Scientist: How does a small helical binder hold a site made of strands and loops, where greasy side chains lie right beside charged ones? The target is a PKD-like domain-containing protein from Sphingobacterium mizutaii.

Target sequence: MNGKSNELGYRRINFNAALLAVPSIITGPATISCTTAQTYSIPAIAGASYQWIVPTGIQIVSGQGARSAALKEYQGGTSTKRPITLRVTQGNCVKNFVLNVNSSFPEVATGIDVVDAIPSQLCTRKRYMLEANFTNTTGITSYDWVLPAGWRGPNNTNAFTTTSFITNITTSSSPVSGTIQVRARNSCGLGEPFQLNVTSIRCTD

Starting minibinder: MVDFSKYKSFDEQVAALKKEADKIAKRKGKRRSIGRVLAAFLERLNKKRGKISLAESQQIMTIFIDNIN

The two are predicted to dock like this:
């Protein structure tokens, strides 16, 4: 392109070939901010129109319809990778460019272990230790837990917050089929929940 | 409740956890191995999660002791 001395009109830039030949050209921060809207952009494409498409939990603060948009995360998803899509239309040609950014919200737990127990075979009126598993705990300040009704955590409630990924609980006196839920919290707020199915039964020992 | 905040290293914390858990096991008639098991569990958590801080391990030790008390 640069160094071509031909006059305007003798050379055609093939907009369809240029659009199709570029695999991913959205530039911007690798981690989407929850505190400051930051710019995501594509180089200008002559005659093109633009549409930003973002998942729930990402806000287009400004720049919808333009080659540059200011984006901000306000809620995490179920994946640590969030797709940011720019749909570019040029004549009858449409192409989606995707950038997968890292979420600033806490990840969804990869599991909850009931220590030394089988979650489908818990006993009523018994104390258990829970362990929440995460791939990365950087920046996590606390954990929100929800237990089945009648089960009790550290404050004798079925919904409570801990600063540790491990906590003690006590099952209710009646058999239950329900869930244990955990959400991590960081400076952005709460991540999405992980749910473990649990069943308690009367054990005879 | 035993104060675990005075220990200056993870190794001291692990030793203190074992000692307190063994004391509770004797008093409450629990398994003699519980101190060793809890100490090993704390070491495994430290390895699994990367190096945990003294404040984090202190909290975990308190949770462990509360569980067996």

Colleague: It has to cover the nonpolar surface without leaving buried charges unpaired. All structures and binding changes here come from a computational model judging predicted interfaces, not from measurement.

The binder has 69 residues, so any number above that belongs to the target. Its second helix and the following loop meet target V115, E131, N133, F165 and I166. Its third helix lies against R127, M129 and the stretch from T163 to N168. Each round is built on and compared with the running best, initially this design.

Scientist: In the third helix, I60 rests on target F165, and D66 has a backbone hydrogen bond with R127. Does I60F/D66N improve or worsen binding?

Colleague: It worsens predicted binding greatly. No reliable binding pose emerges. Phenylalanine may be too bulky beside F165, but the loss of charge at 66 could also matter.

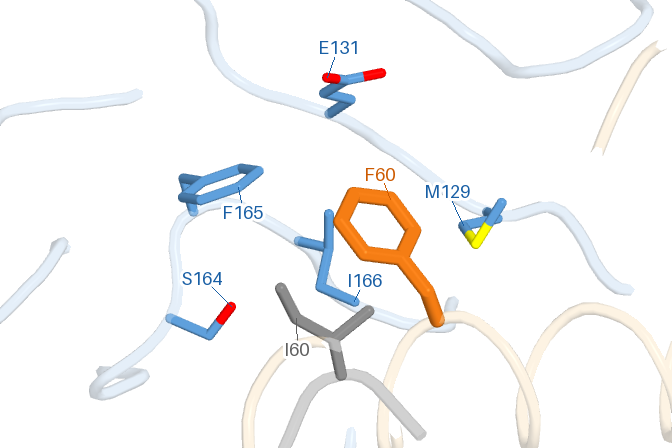
I60F near target F165 and I166, with the old side chain gray, the new one orange and target residues blue. These views use one predicted model apiece and draw its polar contacts as dashes; the discussion ignores those that don't recur across predictions.

Scientist: Binder I63 lies against I166 and T167, N67 touches R127 and M129, and both hydrogen-bond to N168. Suppose I63S/N67D is introduced. What happens?

Colleague: Binding would probably weaken sharply. The model cannot place this variant with confidence. Serine offers much less nonpolar surface, and aspartate may be costly to bury against M129.

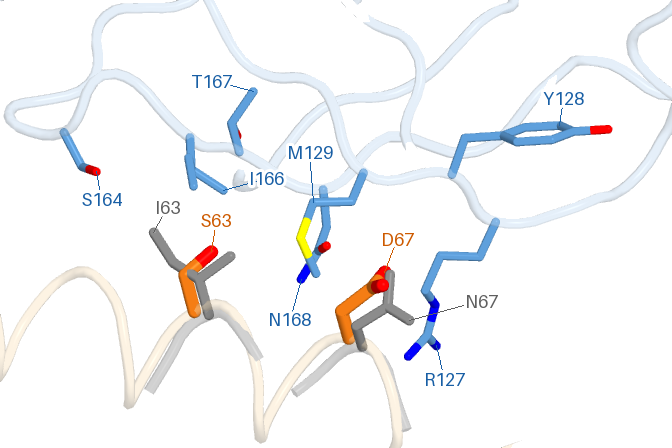
I63S/N67D laid onto the earlier design's pose, near target R127, M129, I166 and N168.

Scientist: Binder loop residue R49 forms a salt bridge with E131, hydrogen-bonds to A132 and N133, and leans on F165, while I68 only grazes R127. Could R49Y/I68E give a tighter hold?

Colleague: No, a far looser hold is predicted, with no dependable pose. Tyrosine cannot replace arginine's charge pairing, which is a plausible cause, though I68E may contribute.

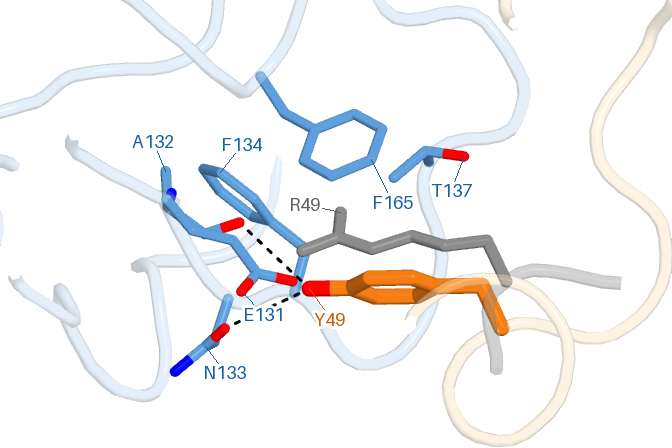
R49Y beside target E131, A132, N133 and F165.

Scientist: In the second helix, R44 just brushes E131, while K48 forms a salt bridge with it and hydrogen-bonds to N133. Is R44N/K48H favourable or unfavourable?

Colleague: Unfavourable, in the prediction. Both new residues hydrogen-bond to E131, and H48 touches F165. Binder R36 gains a salt bridge with D116, but F41 and L45 lose their original packing. Largely neutral side chains probably suit E131 less well than positive ones.

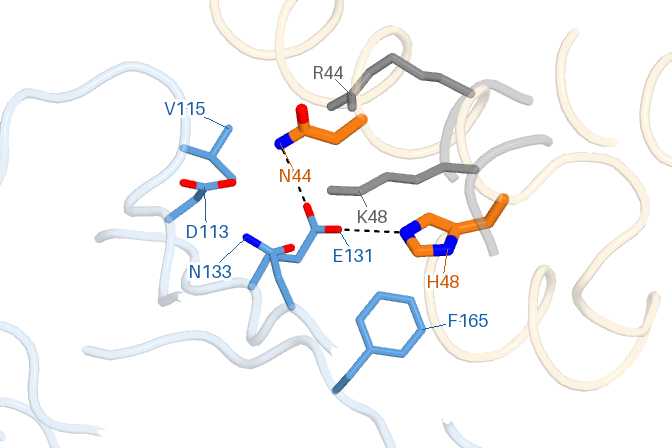
R44N/K48H near target E131, N133 and F165.

Scientist: Back to I63, on I166 and T167, and D66, bonded to R127. After I63L/D66T, does the binder attach better?

Colleague: No, it is expected to attach less well. The backbone hydrogen bonds survive, and L63 keeps I166 but loses T167, while the second helix's contacts rearrange. Isoleucine's branching may fit this strand better, although that replacement is not isolated.

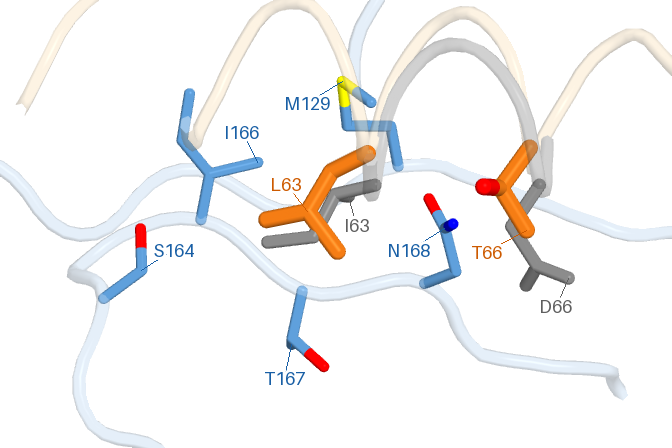
I63L/D66T near target I166, T167 and N168.

Scientist: Binder Q59 hydrogen-bonds to T163, and N67 contacts R127, M129 and N168. Evaluate Q59Y/N67S: better binder, worse binder, or equivalent?

Colleague: A much worse binder, as modelled, with no convincing placement. Serine may be too short to cover M129 and N168, and tyrosine may fit poorly beside T163.

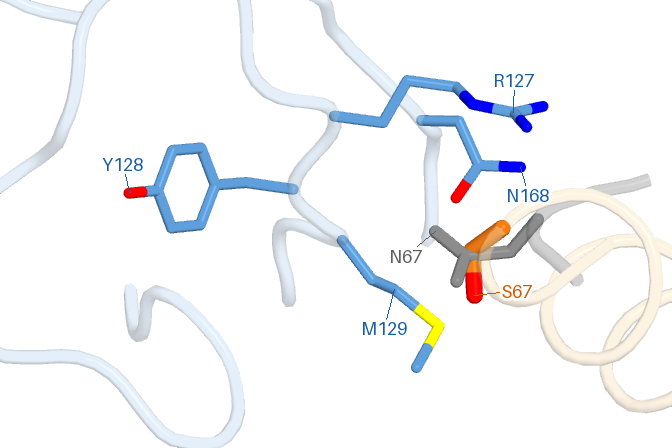
N67S beside target R127, Y128, M129 and N168.

Scientist: R44 lightly touches E131, and I60 sits on F165. Can you tell me whether R44M/I60V improves or worsens binding?

Colleague: It worsens computed binding severely, leaving the pose uncertain. Valine may fall short of F165, while methionine removes a positive charge near the target's acidic residues.

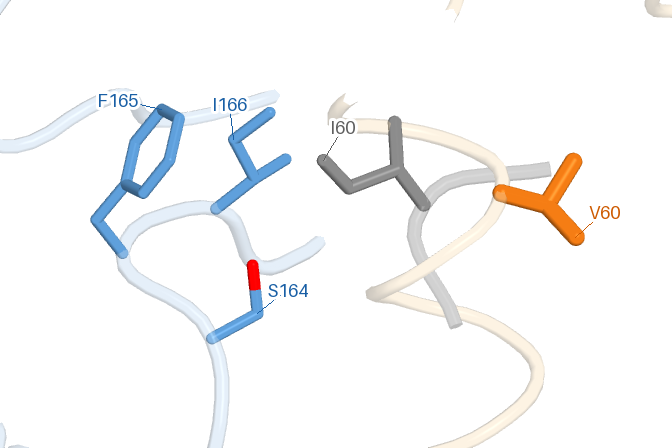
I60V near target S164, F165 and I166.

Scientist: Binder F64 covers M129, and D66 has its backbone bond to R127. What would happen with F64H/D66M?

Colleague: Binding would probably weaken a great deal. No trustworthy complex is predicted. Histidine is smaller and more polar than phenylalanine, so it may be a poorer partner for methionine; the share due to D66M is unknown.

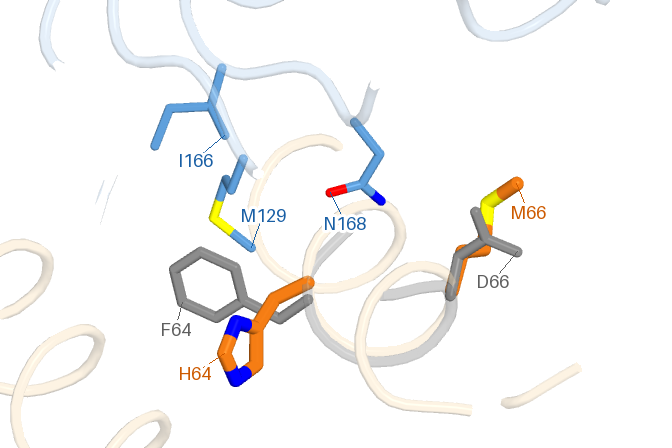
F64H/D66M laid onto the earlier design's pose, near target M129, I166 and N168.

Scientist: In the second helix, F41 touches V115, and L45 touches F165 and I166. Could F41E/L45F tighten the hold?

Colleague: No, the modelled hold is looser. F45 reaches E131, F165 and I166, but E41 puts a negative charge close to target E131, and binder R49 loses its bond to N133. Repulsion may outweigh the added packing.

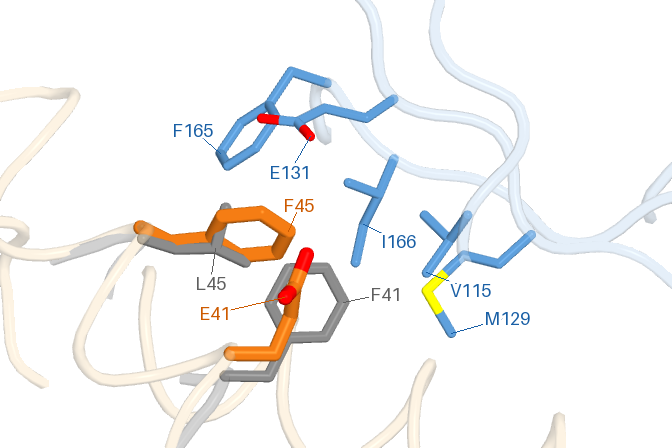
F41E/L45F among target V115, E131, F165 and I166.

Scientist: Q59 bonds to T163, and I60 rests on F165. State whether Q59E/I60L is favourable or unfavourable.

Colleague: Favourable, by prediction, and it becomes the running best. E59 keeps the T163 bond, while L60 reaches both F165 and I166. In the second helix, R36 gains a salt bridge with D116 and V37 touches it too, while F41 leaves V115 and L45 leaves F165 and I166. Leucine has isoleucine's size but branches farther out, which may suit this patch, though either replacement could be responsible.

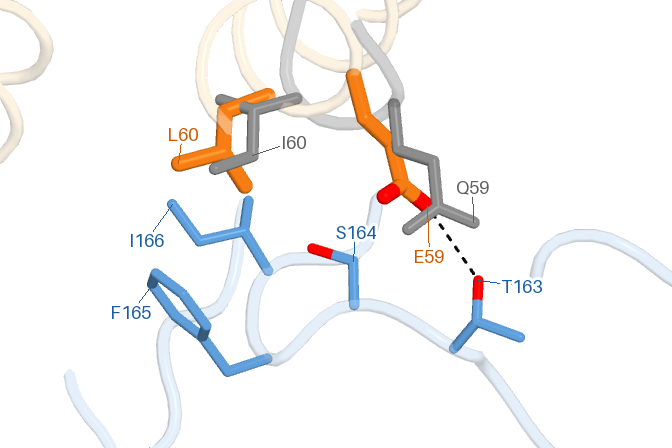
Q59E/I60L beside target T163, F165 and I166.

Scientist: L60 now spans F165 and I166, and I63 lies on I166 and T167. Does the binder attach better after L60Y/I63E?

Colleague: No, it is predicted to attach far less well, without a settled pose. Tyrosine may crowd position 60, as suspected for phenylalanine, and glutamate would bring charge against nonpolar I166.

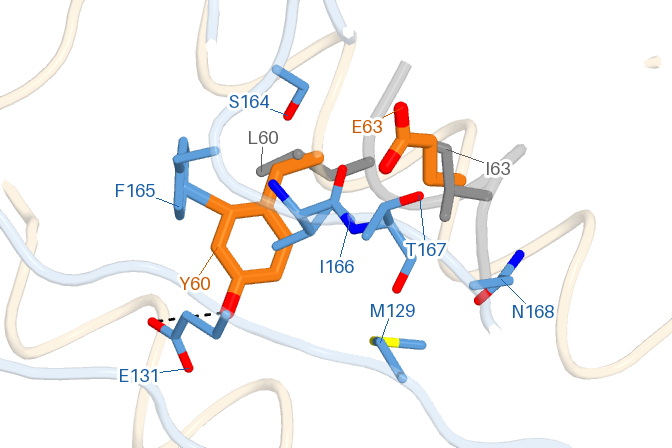
L60Y/I63E near target F165, I166, T167 and N168.

Scientist: E59 bonds to T163, and F64 covers M129. Is E59Q/F64Y better, worse or equivalent?

Colleague: A worse binder in the model. Q59 keeps T163 and adds S164, and Y64 still covers M129, so the contacts do not explain the drop. Losing the charge or partly burying a hydroxyl might be responsible.

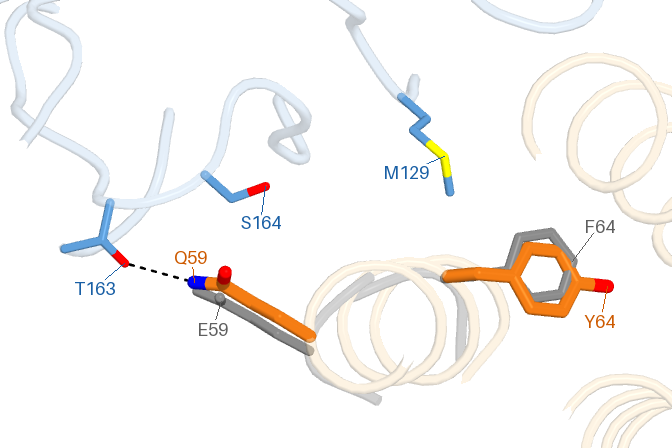
E59Q/F64Y with target M129, T163 and S164.

Scientist: K19, in the first helix, makes no lasting target contact, while A40, in the second, now touches D116. Does K19E/A40K improve or worsen binding?

Colleague: It worsens predicted binding. K40 still touches D116 but forms no salt bridge, and E19 makes no steady contact. The cause is unclear, but neighbouring opposite charges do not guarantee a gain.

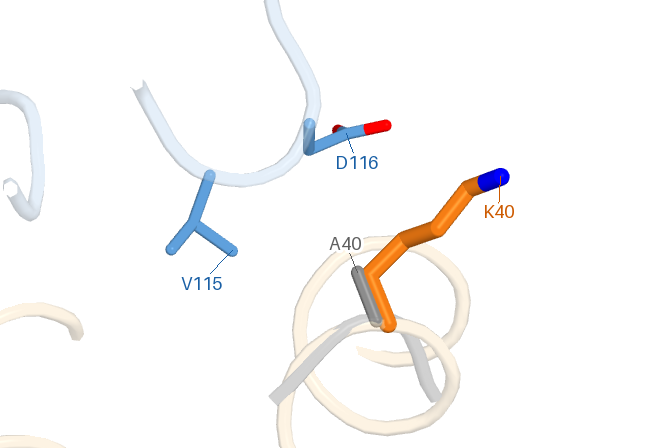
A40K beside target V115 and D116.

Scientist: In the running best, R44 lies on V115 and forms salt bridges with D113 and E131. K48 pairs with E131 and touches F165. Suppose R44L/K48T is introduced?

Colleague: Binding would likely weaken drastically. The model finds no clear arrangement. Neither new side chain can form those salt bridges, which probably leaves the acidic patch poorly matched.

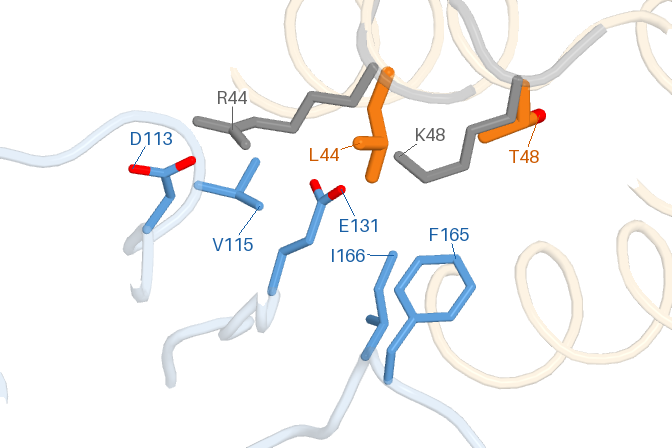
R44L/K48T laid onto the earlier design's pose, near target D113, V115, E131 and F165.

Scientist: F41 now sits against M129, and E59 bonds to T163. Could F41Y/E59Q give a tighter hold?

Colleague: No, the expected hold is much looser, and the placement is unreliable. A hydroxyl may be unwelcome beside M129. However, E59Q also appears in the weaker F64Y variant, so tyrosine cannot take all the blame.

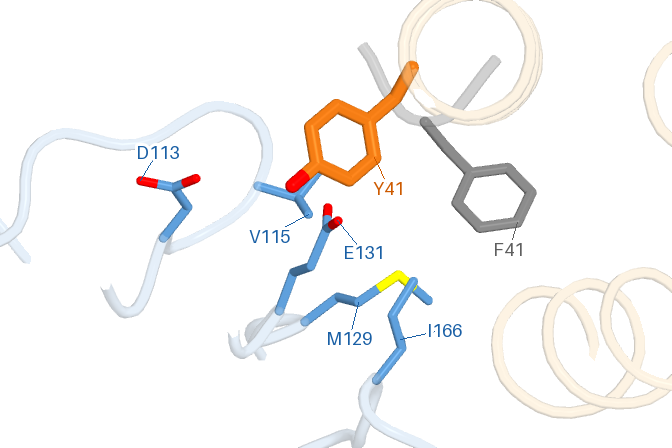
F41Y laid onto the earlier design's pose, near target V115, M129 and E131.

Scientist: With F41 on M129 and I63 on I166 and T167, is F41L/I63M favourable or unfavourable?

Colleague: Strongly unfavourable, as computed, with no credible pose. Both replacements remain hydrophobic, which suggests that shape matters at one or both positions.

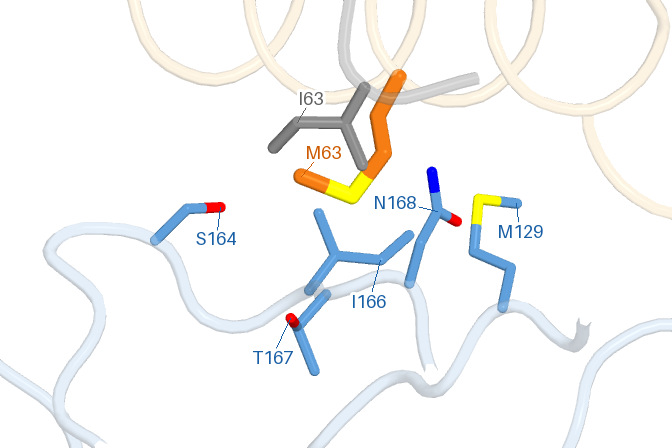
I63M near target M129, I166, T167 and N168.

Scientist: First-helix Q13 has no persistent target contact. N67 lies against R127, M129 and N168, with hydrogen bonds to R127 and N168. After Q13S/N67F, does the binder attach better?

Colleague: Yes, it is predicted to attach better, and this becomes the running best. F67 gives up the N168 hydrogen bond, but keeps the packing and the backbone bond to R127, and adds Y128. Binder V37 and A40 lose touch with D116. The ring probably covers these strands more fully, though S13, still without steady contact, could help indirectly.

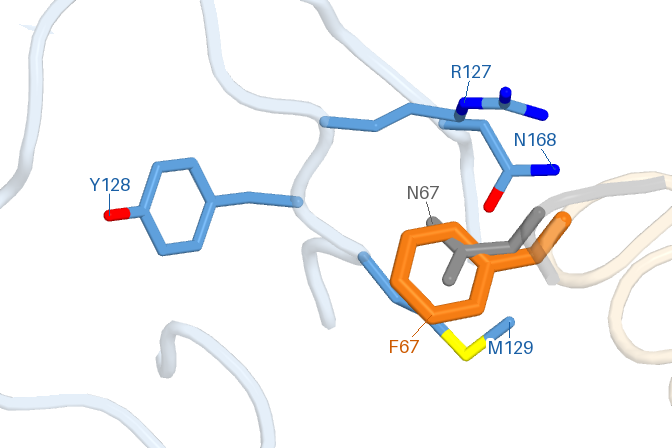
N67F against target R127, Y128, M129 and N168.

Scientist: E43 in the second helix and T62 in the third have no regular target partners. Evaluate E43K/T62Q: better, worse or equivalent?

Colleague: About equivalent in predicted binding, so the running best stays. Neither new residue engages the target consistently, which probably explains why even a charge reversal matters little.

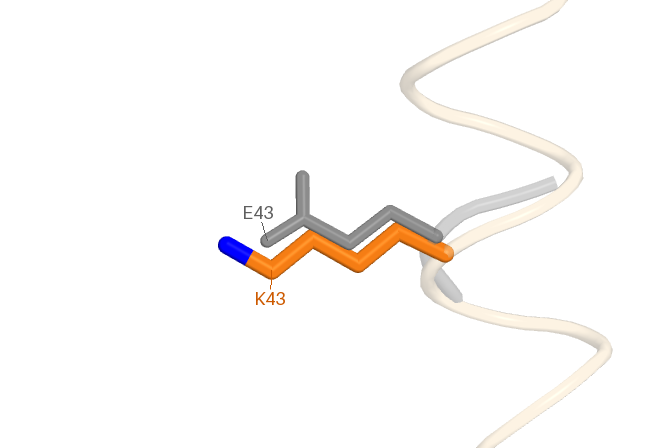
E43K, with no target residue close enough to be drawn.

Scientist: Which design is best overall?

Colleague: The one carrying Q13S/Q59E/I60L/N67F. It is predicted to bind far better than the start, with a confidently modelled interface.

Its sequence: MVDFSKYKSFDESVAALKKEADKIAKRKGKRRSIGRVLAAFLERLNKKRGKISLAESQELMTIFIDFIN

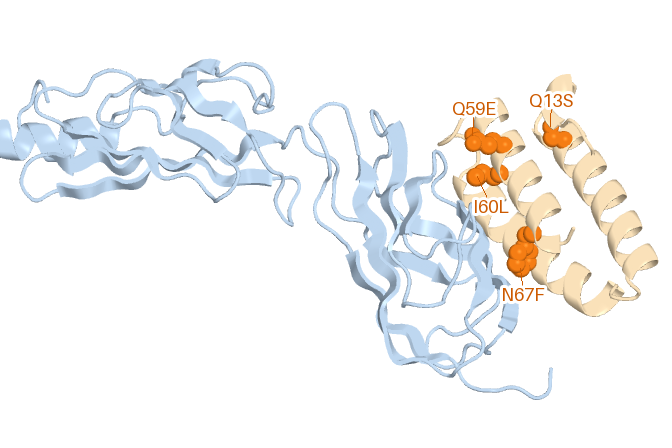
The whole final complex, with the target pale blue, the binder pale orange and side chains that differ from the start as orange spheres.

Scientist: What does this target want from a binder?

Colleague: The predictions favour positive side chains along the second helix: R36 for target D116, R44 for D113 and E131, and K48 for E131. Beside them, they favour closely fitted hydrophobic residues: F41 and F64 on M129, loop residue I52 on F165, L60 across F165 and I166, and I63 on I166. Toward the ends of the third helix, they favour E59 bonding to T163 and an aromatic F67 across R127, Y128, M129 and N168, with backbone hydrogen bonds from positions 63 and 67 retained.

They argue against removing the positive charges at 44 and 48, adding polarity at 41, 63 or 64, putting a ring at 60, or treating hydrophobic residues as interchangeable. Since the replacements come in pairs, each single-position preference remains an inference.